# Fitting a minibinder to a Nocardia WXG100 protein

A single tryptophan stands out in this binding site, near one end of a helical surface rich in leucine and methionine. The target is a WXG100 family type VII secretion target from Nocardia, and the design is a 68-residue minibinder that meets it mainly through two helices. None of these binders has been made or tested, so structures and outcomes alike are computed.

Target sequence: MSRHRVDTEALDALNAQLRGLLGFTDDQLTQIQQRMNLLHNGHGTSGPWTGDTADAARTTMDTWNAGAQKMRDGLAKMEAAGKTAHDSYTSTFAAILARLDRGPAPEGGPR

Starting binder: MSTEEAAKMALSILEGAKEIAEREGSEASEEYFRLAKENAYIFIEILASMPETRSVAEKGAKEFRKIV

Here is the predicted structure of the unmutated complex.
Amino acid sequence: MSRHRVDTEALDALNAQLRGLLGFTDDQLTQIQQRMNLLHNGHGTSGPWTGDTADAARTTMDTWNAGAQKMRDGLAKMEAAGKTAHDSYTSTFAAILARLDRGPAPEGGPR
Amino acid sequence: MSTEEAAKMALSILEGAKEIAEREGSEASEEYFRLAKENAYIFIEILASMPETRSVAEKGAKEFRKIV
């Protein structure tokens, strides 16, 4: 059925969008890390850096790191699921082509 | 890309995965949809972790519930 071909292309497009979300997540993590570094350096001589802002930034960064890793794991599984569907379709098509290539016995003889 | 655009992208992925699963009914398409749901909620959790994106996260969660 033609639905397998359409679904394969749709799965590839969705996987590309998910990679875009991963890129967004990684960019935000980098920006958060840079802001943490700037805040720490700007206050390093005034007295003790006390916990609330540093803890909140650390918690946010830990949440984004853990989430990014889970999203990467999910993408790998989603790509595997899409490949399984594609391989089943391709194998069926290859079997059909193999039957067509066998055809009737050759008609021509050598000269 | 903005946070709101990223949330719309996550919603689009979830909608697309659901449509494929509904059309195919195959184990592979259903597993893909299940994984897409997990990813969408992980992303929402990330956005909810920050006050400036919490409103986007709440709106996104409402939209995701309509799909799942």

Each mutant carries one replacement in the binder and is compared with the current lead, initially the starting design.

## The binder's N-terminus and second helix

Q: Is p.Met1Glu bad news for binding?

A: Yes, predicted binding suffers badly. Binder Met1, in the opening loop, rests against target Phe24, whereas the mutant has no reliable bound arrangement. A charged carboxylate is probably a poor partner for that aromatic ring.

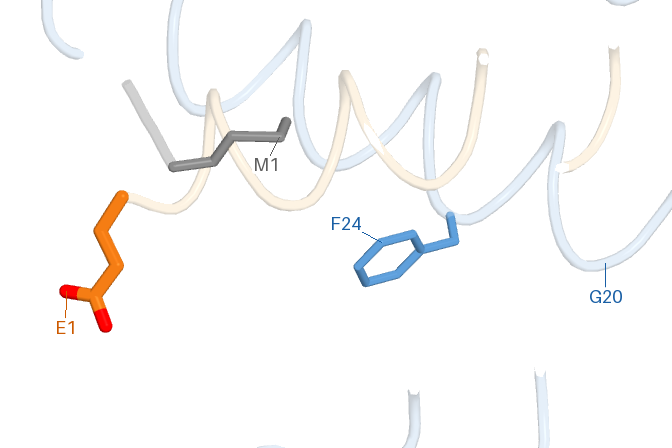
The p.Met1Glu site, with the old side chain in gray, the new one in orange, and target Gly20 and Phe24 in blue. Here and below, any dashes link polar atoms that lie close in one sampled model; a bond that most other predictions lack is treated as absent in the text.

Q: Suppose p.Tyr32Leu is introduced. What happens to binding?

A: Predicted binding drops sharply. Binder Tyr32, on the second helix, lies against target Leu11, Leu14 and Met78 and hydrogen-bonds to Asn15. Leucine offers neither ring nor hydroxyl, which may be why the mutant cannot be placed with confidence.

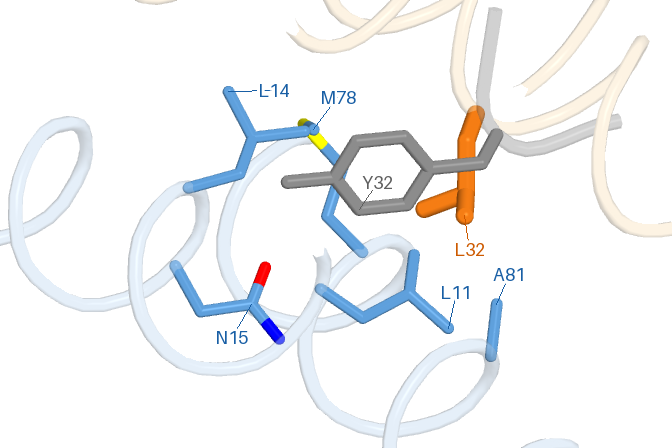
The p.Tyr32Leu site with target Leu11, Leu14, Asn15, Met78 and Ala81.

Q: Does p.Asn39Leu make the binder stickier?

A: No, it is predicted to be far less sticky. Binder Asn39, midway along the second helix, touches target Met71, and with leucine no dependable complex emerges. Despite the greasy neighbor, this spot may need asparagine's shape or polarity.

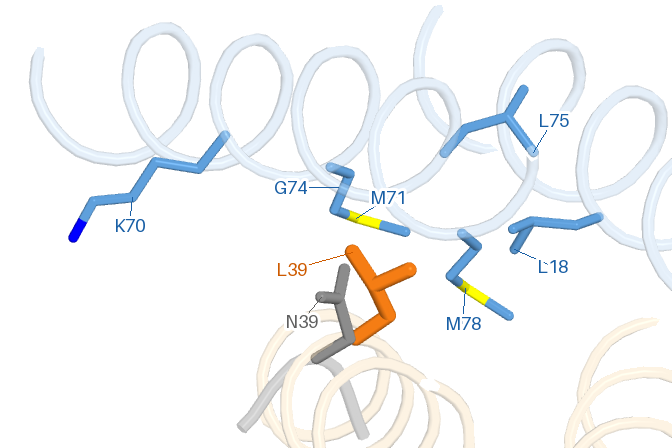
The p.Asn39Leu site with target Leu18, Lys70, Met71, Gly74, Leu75 and Met78.

Q: Where does p.Ile46Phe stand relative to the current lead?

A: About level in predicted binding, so isoleucine stays. Late in the second helix, binder Ile46 contacts target Trp64 and Gly67, while phenylalanine meets Gln28, Ile32, Ala57 and Met61 instead. The ring seems to trade one patch for another without net gain.

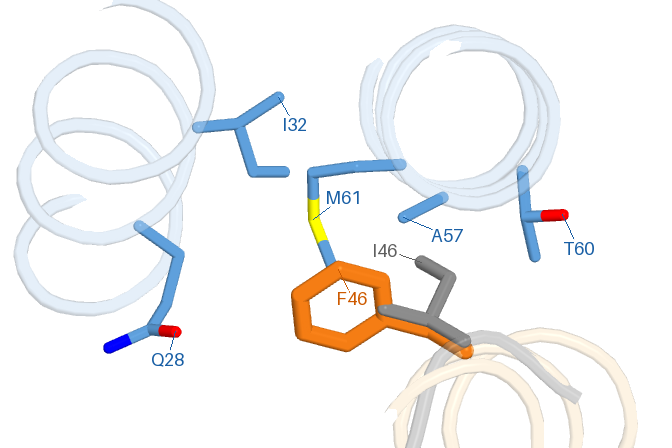
The p.Ile46Phe site, with the old binder overlaid on the new pose, beside target Gln28, Ile32, Ala57, Thr60 and Met61.

## Around target Leu14 and Ala81

Q: I'm curious: does p.Ala17Met hold the target more firmly?

A: No, much less firmly, by prediction. Binder Ala17, on the first helix, only grazes target Leu14, yet methionine leaves the docking uncertain. There may be too little room for a long side chain.

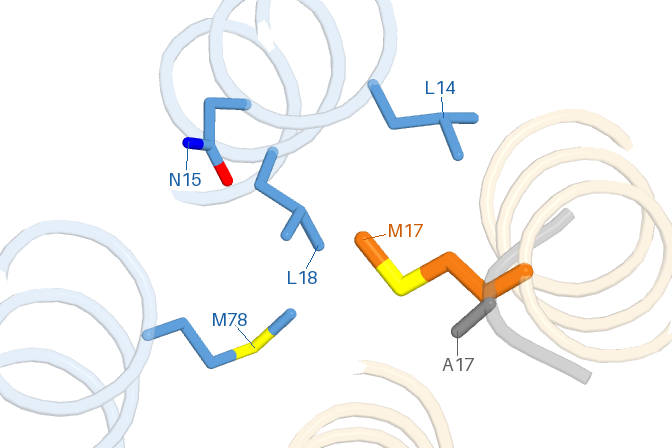
The p.Ala17Met site with target Leu14, Asn15, Leu18 and Met78.

Q: Should p.Ile13Val go into affinity maturation?

A: It is optional, since predicted binding hardly moves, and it is not kept. Binder Ile13, on the first helix, contacts target Gln17 and Leu18. Valine keeps both and adds Leu14, so either branched hydrophobic residue appears to fit.

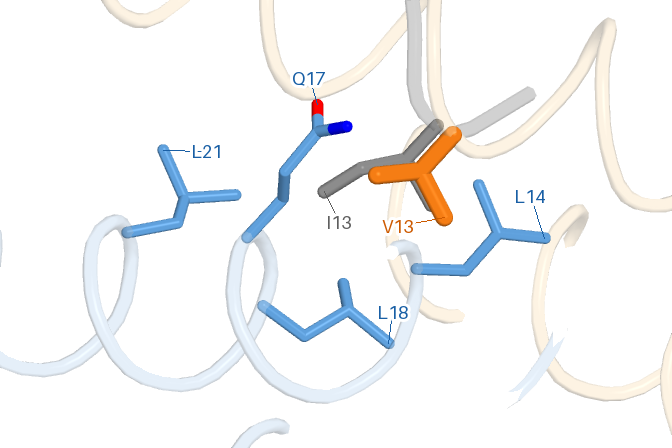
The p.Ile13Val site with target Leu14, Gln17, Leu18 and Leu21.

Q: Is p.Ala28Gly bad news for binding?

A: No, good news: predicted binding rises, and this mutant becomes the current lead. Binder Ala28, early in the second helix, has no consistent target contact, and glycine just brushes target Ala81 and Ala85. Elsewhere, binder Ile46 gains a backbone hydrogen bond to target Trp64, and binder Leu47 settles against that tryptophan. Binder Glu24 also eases away from the like-charged target Asp7. Removing a methyl group may let the whole binder reseat.

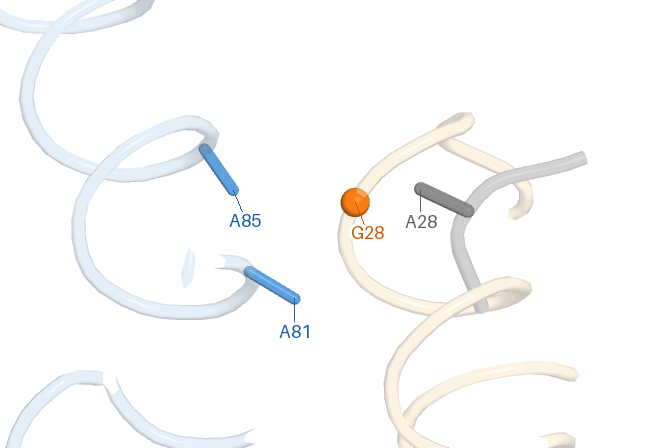
The p.Ala28Gly site with target Ala81 and Ala85.

## Along the binder's second helix

Q: Suppose p.Arg34Lys is introduced. What happens to binding?

A: Predicted binding decreases. Neither side chain steadily touches the target, though distant binder Thr3 loses its contact with target Phe24. The local contacts do not explain this result.

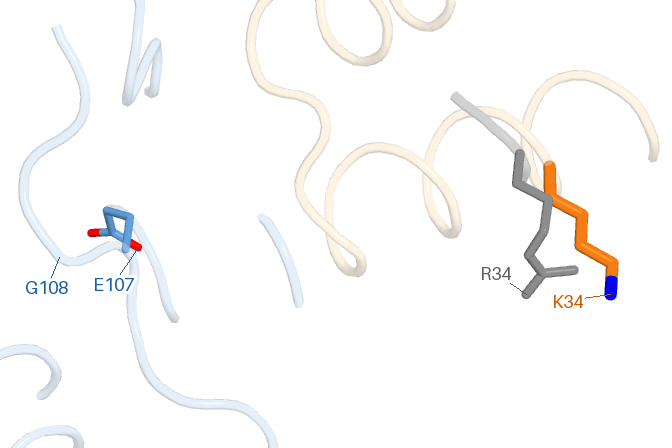
The p.Arg34Lys site with target Glu107 and Gly108.

Q: Does p.Ile42Thr make the binder stickier?

A: Yes, it is predicted to be stickier, and it joins Gly28 in the current lead. Both residues contact target Gly67, Lys70 and Met71, so new partners do not explain the gain. Threonine is branched like isoleucine but smaller and more polar, which may suit a spot beside lysine.

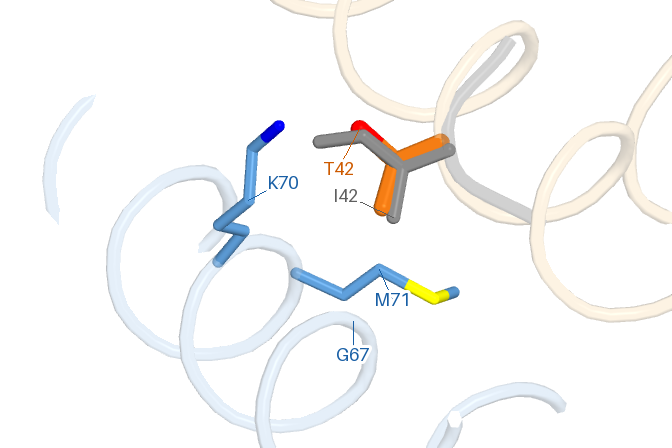
The p.Ile42Thr site with target Gly67, Lys70 and Met71.

Q: Where does p.Thr42Gln stand relative to the current lead?

A: Far behind in predicted binding. Binder Thr42 nestles against target Gly67, Lys70 and Met71, but glutamine yields no trustworthy complex. Polarity alone seems insufficient, and the compact branching shared by threonine and isoleucine may matter.

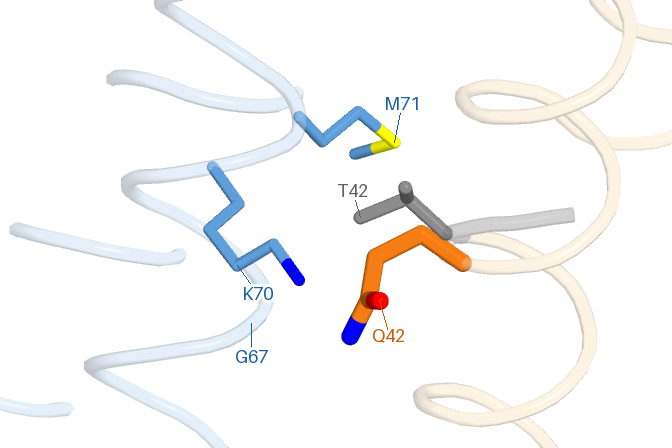
The p.Thr42Gln site with target Gly67, Lys70 and Met71.

Q: I wonder, does p.Tyr32Ala hold the target more firmly?

A: No, the modelled hold is far weaker. Alanine only skims target Leu11 and Met78, giving up tyrosine's contact with Leu14 and hydrogen bond to Asn15. Binder Glu31 also loses touch with target Ala81. Together with the leucine mutant, this suggests that the position needs tyrosine's ring, its hydroxyl or both.

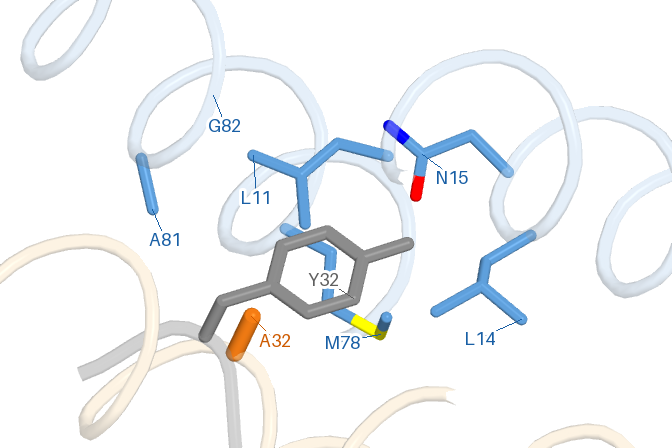
The p.Tyr32Ala site with target Leu11, Leu14, Asn15, Met78, Ala81 and Gly82.

Q: Should p.Glu45Arg go into affinity maturation?

A: No, it is predicted to undermine binding severely. Binder Glu45 has no lasting target contact, yet arginine leaves the binder without a convincing placement. The contacts offer no explanation, though repulsion from target Lys70 is conceivable.

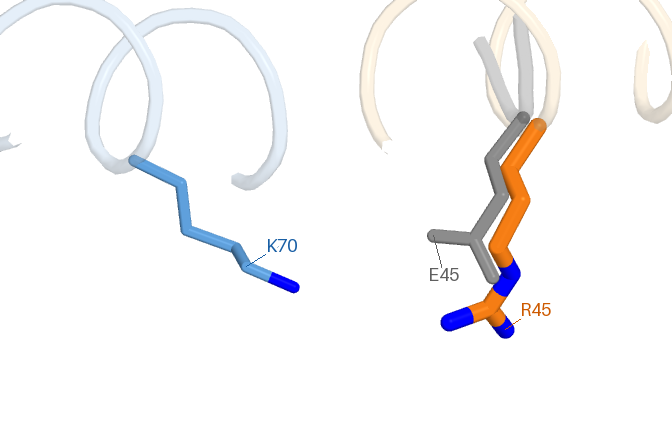
The p.Glu45Arg mutant overlaid on the earlier design's pose, with target Lys70.

## The binder's first helix

Q: Is p.Glu24Thr bad news for binding?

A: No, the prediction is neutral news, and glutamate stays. Both residues make only glancing contact with target Asp7, so removing the charge probably relieves little repulsion.

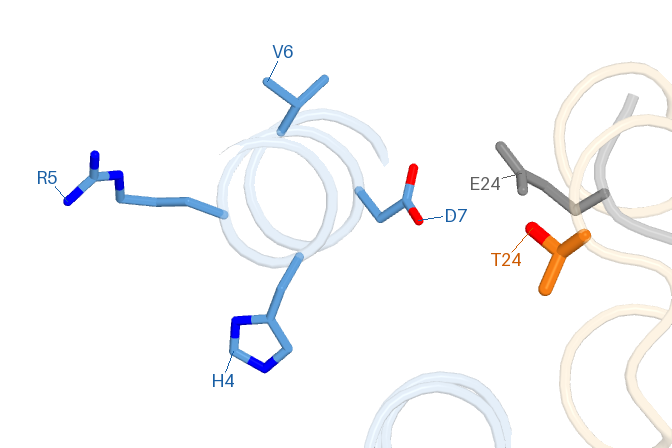
The p.Glu24Thr site with target His4, Arg5, Val6 and Asp7.

Q: Suppose p.Ser12Thr is introduced. What happens to binding?

A: Predicted binding falls steeply. Binder Ser12 scarcely reaches target Gln17, and with threonine the bound arrangement becomes unreliable. That faint contact hardly explains the loss, though the added branch might crowd or destabilize the helix.

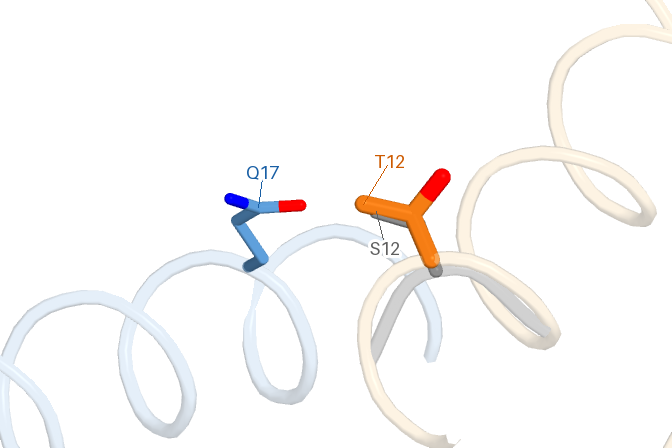
The p.Ser12Thr site with target Gln17.

## The target's Trp64 helix and N-terminal loop

Q: Does p.Ile46Met make the binder stickier?

A: Yes, it is modelled as stickier and becomes the current lead. Binder Ile46 contacts target Trp64 and Gly67. Methionine keeps both, has a backbone hydrogen bond to Trp64, and also reaches target Thr25, Ala68 and Met71. Nearby, binder Ser49 gains a backbone hydrogen bond to target Thr60. A flexible, unbranched chain seems to fill the space between the target's helices better than isoleucine or phenylalanine does.

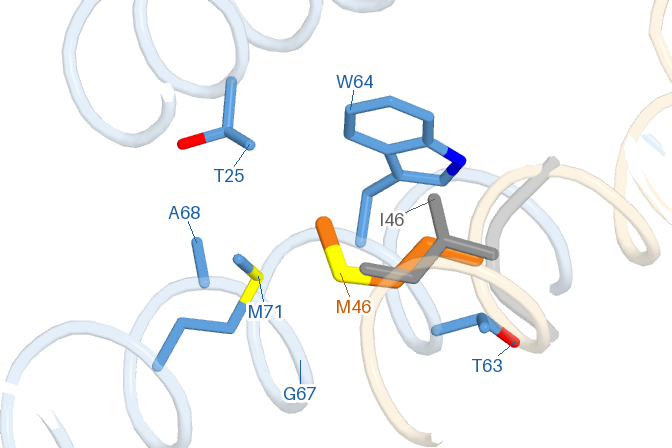
The p.Ile46Met site with target Thr25, Thr63, Trp64, Gly67, Ala68 and Met71.

Q: Where does p.Glu24Leu stand relative to the current lead?

A: Roughly level in predicted binding, and it is not kept. In this lead, binder Glu24 leans on target Val6, while leucine merely grazes target Asp7. As with threonine, the position seems tolerant, perhaps because it faces a loop at the interface's edge.

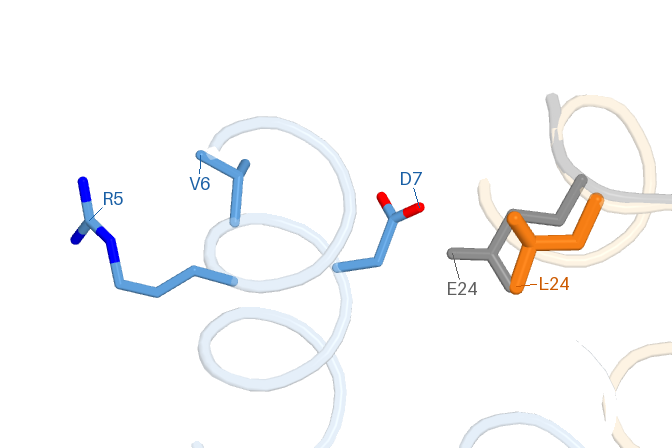
The p.Glu24Leu site with target Arg5, Val6 and Asp7.

Q: I'm curious: does p.Leu35Arg hold the target more firmly?

A: No, about as firmly, by prediction, so leucine stays. Both residues lie against target Lys77 and Met78, and in the mutant binder Ala36 also contacts Met78. Arginine's hydrocarbon stem may stand in for leucine on this part of the second helix.

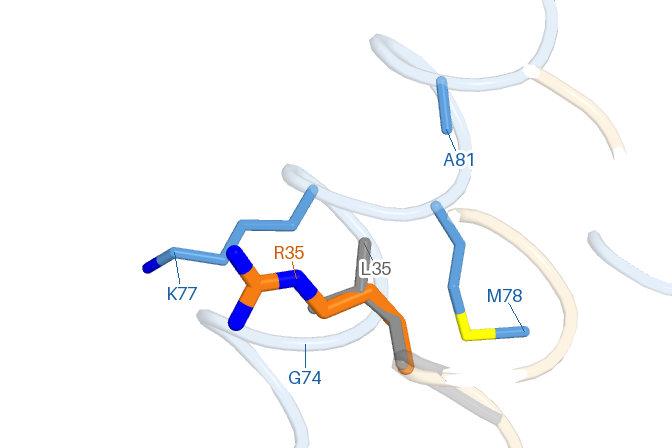
The p.Leu35Arg site with target Gly74, Lys77, Met78 and Ala81.

## The whole interface

The best design combines p.Ala28Gly, p.Ile42Thr and p.Ile46Met. Its interface is confidently modelled, and it is predicted to bind far better than the start.

Final binder: MSTEEAAKMALSILEGAKEIAEREGSEGSEEYFRLAKENAYTFIEMLASMPETRSVAEKGAKEFRKIV

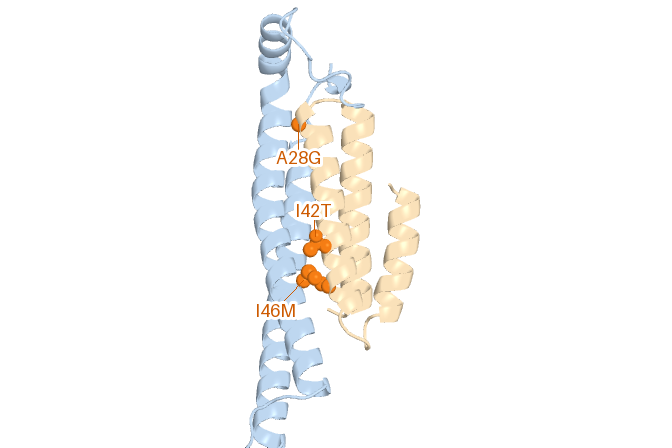
The final complex, with the target in pale blue, the binder in pale orange, and side chains that differ from the start as orange spheres.

The predictions favor a largely hydrophobic face, with binder Tyr32 against target Leu11, Leu14, Asn15 and Met78, and a flexible binder Met46 beside target Trp64. Between them, they favor binder Asn39 and a compact Thr42 against target Met71. Binder Met1 and Phe43 cover target Phe24, although no mutant probes Phe43. At the edges, modelled salt bridges join binder Arg23 to target Asp7 and binder Glu52 to target Arg35.

Small residues are favored at binder Ser12, Ala17 and Gly28, while positions 13, 24 and 35 tolerate the replacements tried. The predictions argue against a negative charge at binder position 1, added bulk at 12 or 17, a smaller residue at 32, leucine at 39 and glutamine at 42. They also favor keeping binder Arg34 and Glu45, even though neither steadily touches the target.